The target was a type II toxin-antitoxin system VapC family toxin.

Target sequence: MTTVLLDTHTVLWFWWDDPQLSPGAKAVICDPQVRKLVSLVTPWEVAIKVSRNKLDIGSPYARFFPQHMVRTFFEWLIPTEAHFCRLVALPFHHRDPFDRLLVAQALAENIPLVSGDAAFDPYGVPRIW

Starting minibinder sequence: NRLAEAIKEIIKLLEDVLKEVGPDSSLGKFAQAYIDEIRRDPSVVRELYRKANEAAFLYELAAEALLQ

The two are predicted to dock like this:
């Protein structure tokens, strides 16, 4: 069973049918044989960015994530101690704490990240786009 | 007959999604791919039903814990 971790933009662009989502990412997400994980970091990142007027999700934040998650069979990836231990050991290629935790989770779980951001590549995490 | 009921619920969810967003959208193509998989192998519905329920349950549990 192939398992992938979706980054925040990938999740949002899929739900919004945004053309920035690559054909490769879309193919993976639409494949019923692939397990799609979403970090609990994602709703936290979105909440902060909405509260700071840095992201417009076009609807109230309330119930946005549960409604979409149920309809797409995405699974939550909850942070574990192993994920935090990996985060502590990460080199500083980014300053964005959300991206750093996401990478730490992907590396700890030994799964690829679906993301259009090549800035993840220095960490050595496999990236699908 | 819990499997049969779960199949009906999941198919209805996916058909409602497909009707809402249209077959050419990303989510519409997703919904159609999952409908096709369920028709080929209905046993996959057990996992899909679990995922849908857990996604809602885990998110609400975390939110309630933070609001205390």
């Amino acid at each position: 069973m192939t398992t992938v971790l979706l980054d925040t933009h990938t999740v949002l662009w899929f739900w919004w049918d945004d053309p920035q989502l690559s054909p490769g990412a879309k193919a993976v997400i639409c494949d019923p044989q692939v397990r799609k994980l979403v970090s609990l970091v994602t709703p936290w990142e979105v909440a902060i960015k909405v509260s700071r007027n840095k992201l417009d999700i076009g609807s109230p934040y309330a119930r946005f994530f549960p409604q979409h998650m149920v309809r797409t069979f995405f699974e939550w990836l909850i942070p574990t101690e192993a994920h935090f231990c990996r985060l502590v050991a990460l080199p500083f290629h980014h300053r964005d704490p959300f991206d750093r935790l996401l990478v730490a989770q992907a590396l700890a779980e030994n799964i690829p990240l679906v993301s259009g951001d090549a800035a993840f590549d220095p960490y050595g995490v496999p990236r699908i786009w | 007959n819990r499997l049969a009921e779960a199949i009906k619920e999941i198919i209805k969810l996916l058909e409602d999604v497909l009707k809402e967003v249209g077959p050419d959208s990303s989510l519409g193509k997703f919904a159609q791919a999952y409908i096709d998989e369920i028709r080929r192998d209905p046993s996959v519905v057990r996992e899909l039903y679990r995922k849908a329920n857990e996604a809602a349950f885990l998110y609400e549990l975390a939110a309630e814990a933070l609001l205390q």

Nothing was measured in the lab: every structure and every outcome here was a computed prediction.

## Variant 1: L58I

Binder L58, in helix 3, rested against target I78. When it came to L58I, predicted binding improved, and the change was kept. Isoleucine still touched target I78 and also reached W76, so its earlier branching probably fitted this hydrophobic patch better.

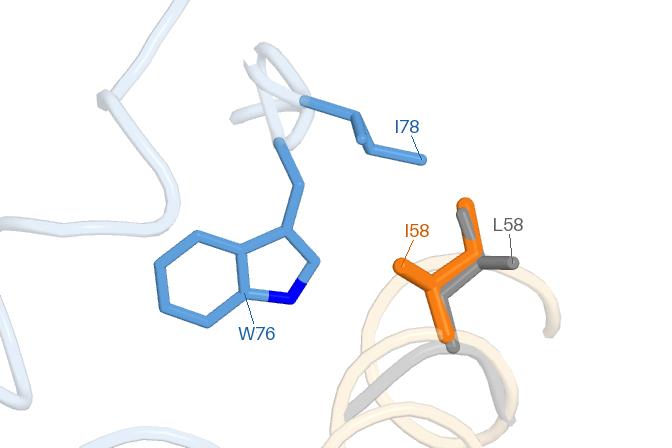
L58I beside target W76 and I78, with the old side chain in gray, the new one in orange and target residues in blue. The close-ups each come from a single predicted structure, whose polar contacts are dashed; the description keeps to bonds found in a majority of the models.

## Variant 2: I10F/E20Q/F30Y

In binder helix 1, I10 touched target F73 and E20 formed a salt bridge with target R71. Binder F30, in helix 2, sat among target F14, I29, C30, T72 and F73. Once the binder acquired I10F/E20Q/F30Y, the complex was predicted to be far less stable. No reliable binding mode emerged, leaving no contacts to show whether added bulk, lost charge or the new hydroxyl mattered.

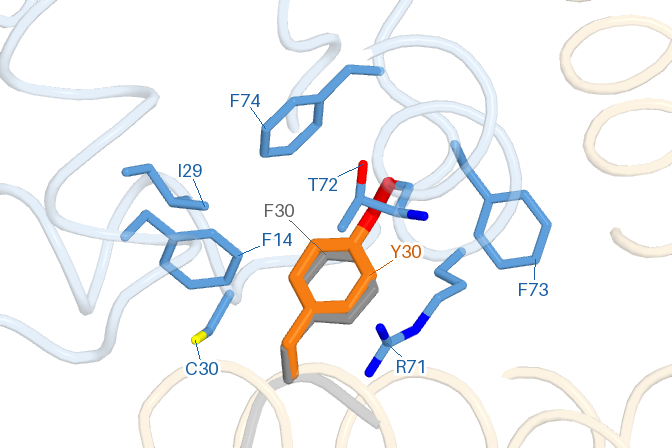
F30Y with target F14, I29, C30, T72 and F73.

## Variant 3: A55I

Binder A55, in helix 3, touched target M69 and made a backbone hydrogen bond to target W76. Predicted binding under A55I was roughly preserved, and alanine stayed. Isoleucine contacted target M69, V70 and W76, but the hydrogen bond disappeared and binder Y59 lost target P43 and F65. The gains and losses may have cancelled.

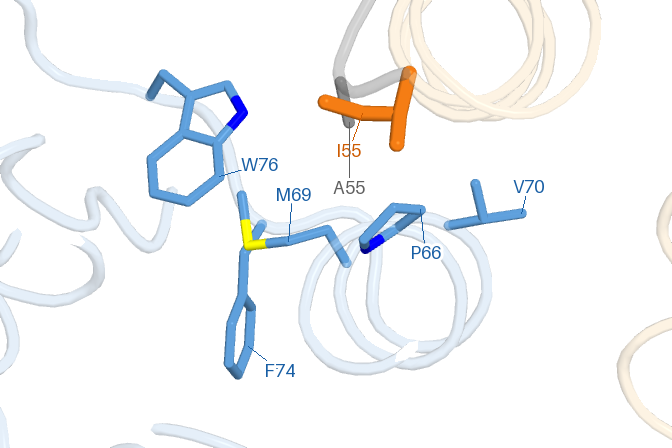
A55I with target M69, V70 and W76.

## Variant 4: L14F

Binder L14, in helix 1, lay against target F73. With L14F, the binder was predicted to hold the target about as tightly, and the change was not adopted. Phenylalanine also met target F73, while binder F30 and Y34 lost touch with it, suggesting that the larger ring merely redistributed the packing.

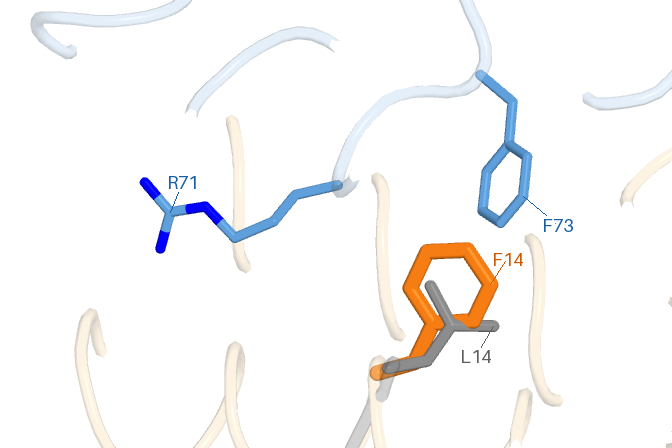
L14F beside target R71 and F73.

## Variant 5: V21D/K29L/A33M

Binder V21, in helix 1, only grazed target R71. In helix 2, K29 lay near the similarly charged target K26, and A33 touched target P32. Carrying V21D/K29L/A33M, the modelled complex appeared less stable than that of the best design so far.

Aspartate formed a salt bridge with target R71, leucine found no lasting partner, and methionine added target C30. However, binder S26 lost its packing against target K26, and binder F30 lost target I29. Those losses may have outweighed the gains, though no single change could be blamed.

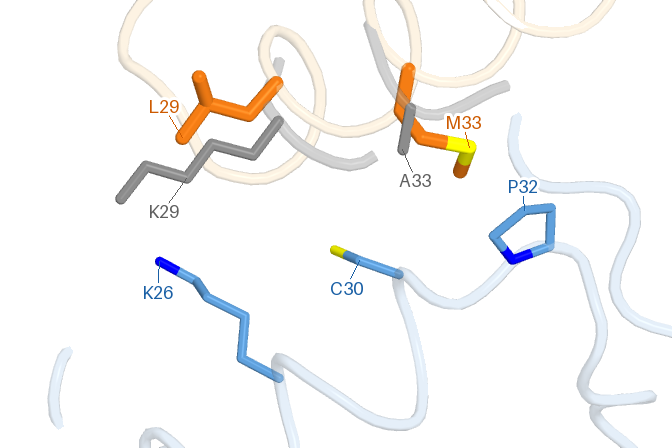
A33M and K29L with target K26, C30 and P32.

## Variant 6: L13Y/K51E

Binder L13, in helix 1, touched target R71. Binder K51, in helix 3, lay along target F73 and formed a salt bridge with E75. For L13Y/K51E, predicted affinity fell far below that of the best design so far. Tyrosine still met target R71, but binder V17 lost it, and binder I10 lost target F73. The new glutamate faced target E75, and turning attraction into repulsion plausibly contributed, although it was not tested alone.

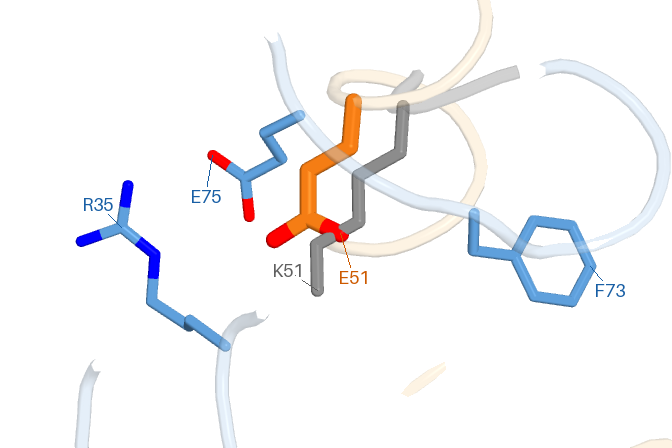
K51E with target R35, F73 and E75.

## Variant 7: Y59I

Binder Y59, in helix 3, spanned target P43, F65, P66 and W76. In the case of Y59I, predicted binding suffered. Isoleucine retained the other partners but fell short of target P43, suggesting that this patch needed the reach and flat face of a ring.

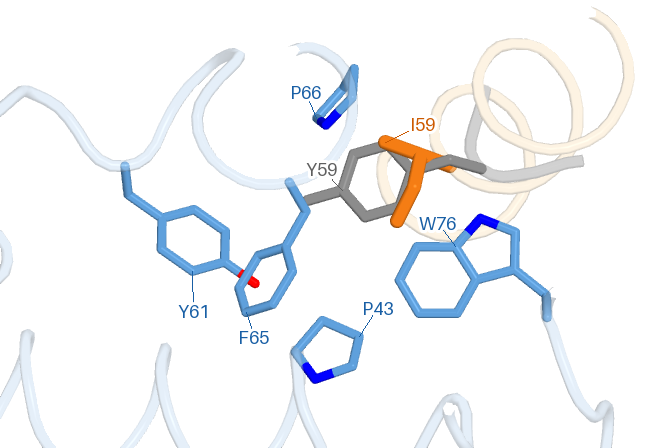
Y59I among target P43, F65, P66 and W76.

## Variant 8: F30Y/E37A

Binder F30 occupied the patch around target F14, C30 and F73. Further along helix 2, E37 touched target P32 and hydrogen-bonded to Q33. Given F30Y/E37A, the complex was expected to be much less stable.

Tyrosine hydrogen-bonded to the backbone of target T72 and traded F73 for F74. Alanine kept target P32 but lost the Q33 bond, and binder E54 came near the like charge of target E75. Accommodating the hydroxyl may have shifted the interface, but the missing glutamate could also have mattered.

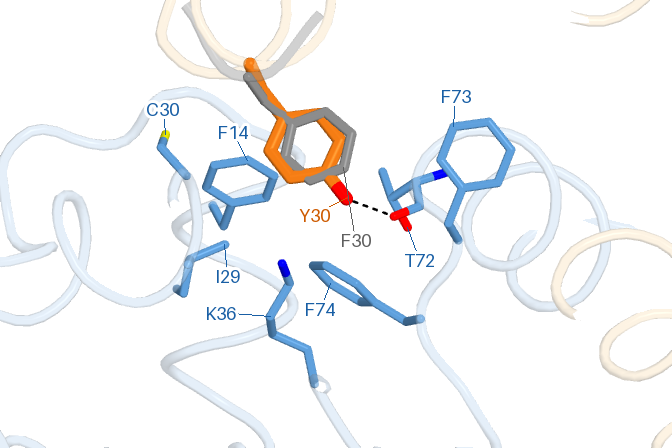
F30Y with target F14, C30, T72, F73 and F74.

## Variant 9: V17I/F30H/L48F

These changes involved all three binder helices: V17 touched target R71, F30 the patch around target F14, and L48 target F73. Predicted binding under V17I/F30H/L48F was severely impaired. The binder could not be placed with confidence, so a polar histidine in a largely nonpolar site and crowding near target F73 remained only possible causes.

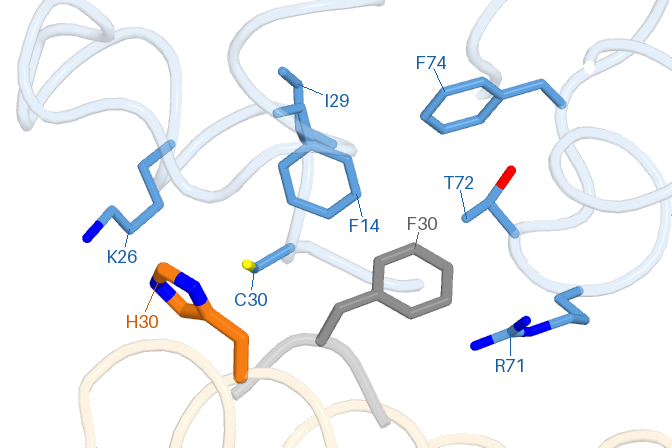
F30H, laid onto the earlier design's pose, with target F14, I29, C30 and T72.

## Variant 10: L14K/Y34T/I58N

Binder L14 touched target F73, and binder I58 covered target W76 and I78. Binder Y34, in helix 2, lay against target P32 and F73 and hydrogen-bonded to K36. With L14K/Y34T/I58N, the binder was predicted to bind far less tightly. Its position on the target became uncertain, perhaps because all three changes removed hydrophobic surface from the interface.

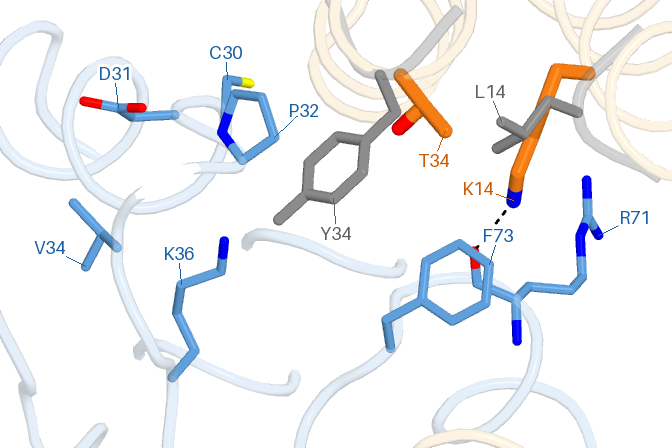
Y34T and L14K with target P32, K36, R71 and F73.

## Variant 11: Y34F

This change removed only the hydroxyl from binder Y34, the hydrogen-bond partner of target K36. Carrying Y34F, the computed complex looked less stable than that of the best design so far. The ring still sat against target P32 and F73, which pointed to the missing hydrogen bond as the likely cost.

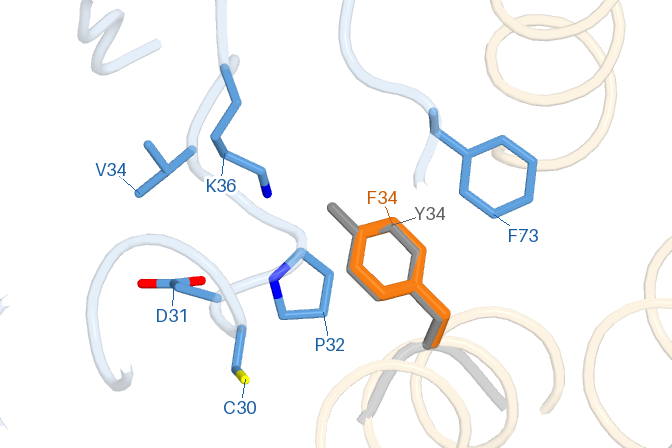
Y34F beside target P32, K36 and F73.

## Variant 12: F30W/A33V/Y34W

Three side chains in binder helix 2 grew together. F30 had occupied the patch around target F14, A33 had touched target P32, and Y34 had met target P32, K36 and F73. For F30W/A33V/Y34W, computed affinity dropped sharply relative to the best design so far. There was no trustworthy arrangement to inspect, though so much added bulk on one helix face may have prevented it from seating.

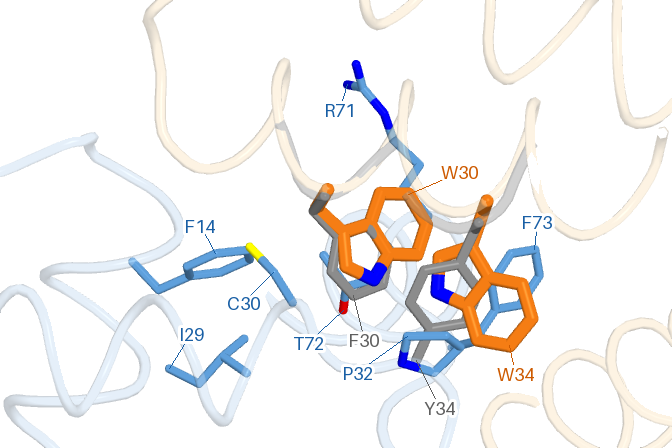
F30W and Y34W with target F14, C30, P32 and F73.

## Variant 13: L13M/V21K

Binder L13 leaned on target R71, which binder V21 scarcely reached. As for L13M/V21K, predicted binding improved, and both changes joined L58I in the best design so far.

Methionine touched both target R71 and F73, while lysine remained marginal. Elsewhere, binder L27 gained target W15, binder F30 lost target I29, and binder A52 lost target F73. The flexible reach of methionine offered a plausible explanation, but the two changes were not separated.

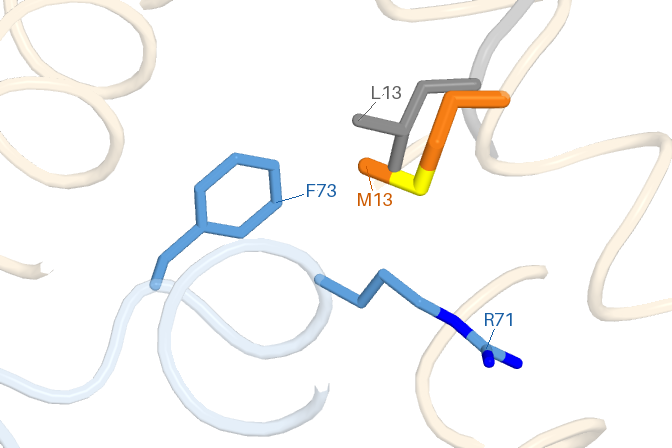
L13M beside target R71 and F73.

## Variant 14: F30W/K51Y

Binder F30 now touched target F14, C30, T72 and F73, while binder K51 still lay on target F73 and paired with E75. Once the binder took on F30W/K51Y, the complex was predicted to be less stable. Tryptophan added target I29, and tyrosine touched target F73 and E75 without a salt bridge. Binder R50 approached the positive target R35, and binder L14 lost target F73. Poorer charge matching, the larger ring, or both may have been responsible.

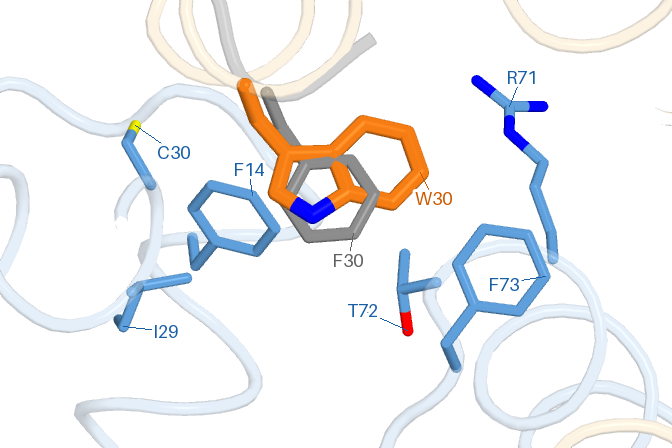
F30W among target F14, I29, C30, T72 and F73.

## Variant 15: F30Q/L48S/Y59A

Binder F30 covered the patch around target F14, binder L48 met target F73, and binder Y59 spanned target P43, F65, P66 and W76. Modelled binding under F30Q/L48S/Y59A was greatly impaired. No dependable complex was obtained, plausibly because small or polar side chains had replaced hydrophobic packing at three sites at once.

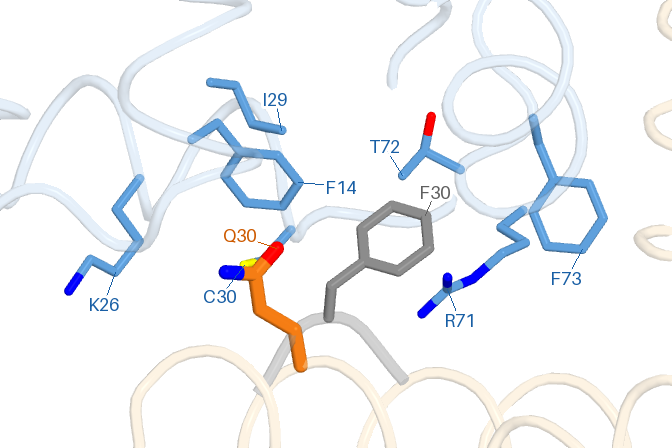
F30Q, laid onto the earlier design's pose, with target F14, C30, T72 and F73.

## Variant 16: S26P

Binder S26, near the start of helix 2, nestled against target F14, D17 and K26, hydrogen-bonding to D17 through both backbone and side chain. With S26P, the binder was expected to hold the target much less tightly. Proline kept the same neighbours but made neither bond. It has no hydroxyl or backbone NH, so the position probably needed a hydrogen-bond donor.

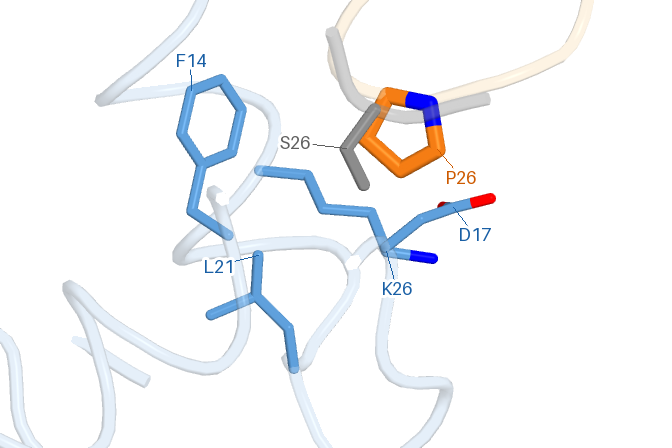
S26P with target F14, D17 and K26.

## Variant 17: S26T/F30L/R40H

Along binder helix 2, S26 hydrogen-bonded to target D17, F30 touched target F14, C30, T72 and F73, and R40 just brushed target Q33. Carrying S26T/F30L/R40H, the modelled complex appeared more stable than that of the best design so far, and all three changes were kept.

Threonine exchanged the bonds to target D17 for one to the backbone of target F14. Leucine held target F14, C30 and T72 but released F73, which binder A52 regained. Histidine had no persistent contact, and binder K21 drew near the like charge of target R71. A compact hydrophobic residue and a relocated hydrogen bond may have seated the helix better, though the credit belonged to the set.

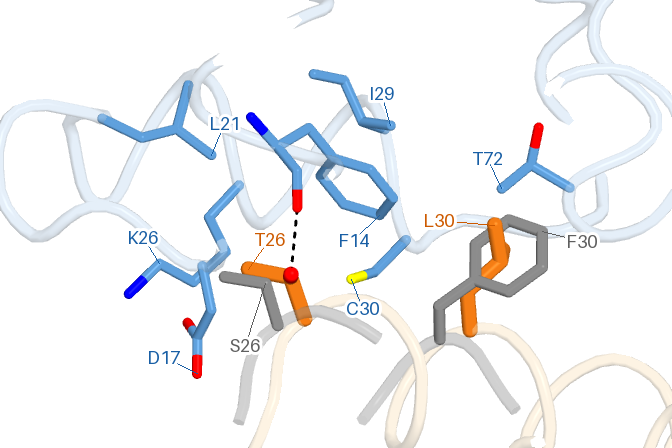
S26T and F30L with target F14, D17, K26, C30 and T72.

## Variant 18: E20D/K29I/Y34M

Binder E20 formed a salt bridge with target R71, binder K29 hardly touched target C30, and binder Y34 met target P32 and F73 while hydrogen-bonding to K36. For E20D/K29I/Y34M, predicted affinity decreased relative to the best design so far. The shorter aspartate lost the salt bridge, isoleucine settled against target C30, and methionine kept the packing without the hydrogen bond. The lost polar links probably outweighed the new contact, consistent with Y34F.

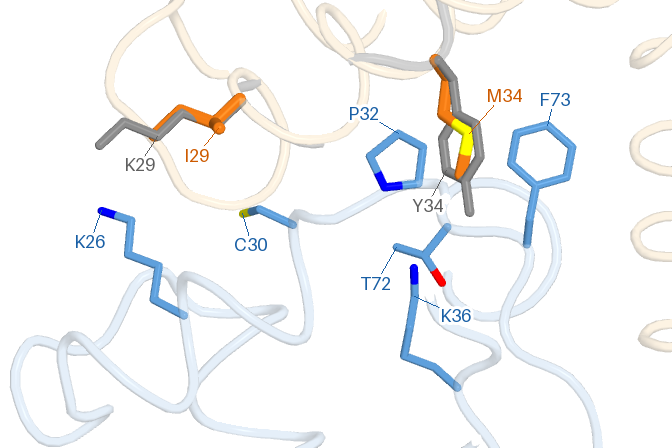
Y34M and K29I with target C30, P32, K36 and F73.

## The final design

The best design overall was variant 17, which carried L13M/V21K/S26T/F30L/R40H/L58I. It was predicted to bind far better than the starting design, and its interface was modelled with confidence.

Final sequence: NRLAEAIKEIIKMLEDVLKEKGPDSTLGKLAQAYIDEIRHDPSVVRELYRKANEAAFIYELAAEALLQ

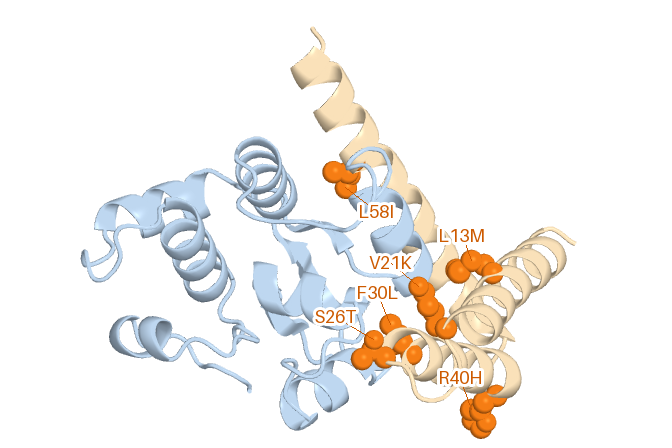
The whole final complex, with the target in pale blue, the binder in pale orange and side chains that differ from the start as orange spheres.

## What this target wants from a binder

The predictions favored closely fitted hydrophobic packing, supported by a few polar links. In binder helix 3, that meant isoleucine at 58 against target L40, W76 and I78, and tyrosine at 59 reaching target P43. Target F73 was surrounded by binder M13, Y34, L48, K51 and A52. Extra bulk at binder positions 14 and 55 brought no predicted gain.

In binder helix 2, they favored a small hydrogen-bond donor at 26 and tyrosine at 34, with its hydroxyl meeting target K36. Position 30 did best with leucine or phenylalanine against target F14, C30 and T72. Every variant with tyrosine, tryptophan, histidine or glutamine there fared worse, though each carried other changes too.

The favored designs also kept two salt bridges, binder E20 with target R71 and binder K51 with target E75, although neither was tested alone. The clearest things to avoid in the binder, by these predictions, were proline at 26, loss of the hydroxyl at 34 and loss of the ring at 59. The combined changes also argued against a negative charge facing target E75, and against enlarging several packing residues, or making them polar, at once.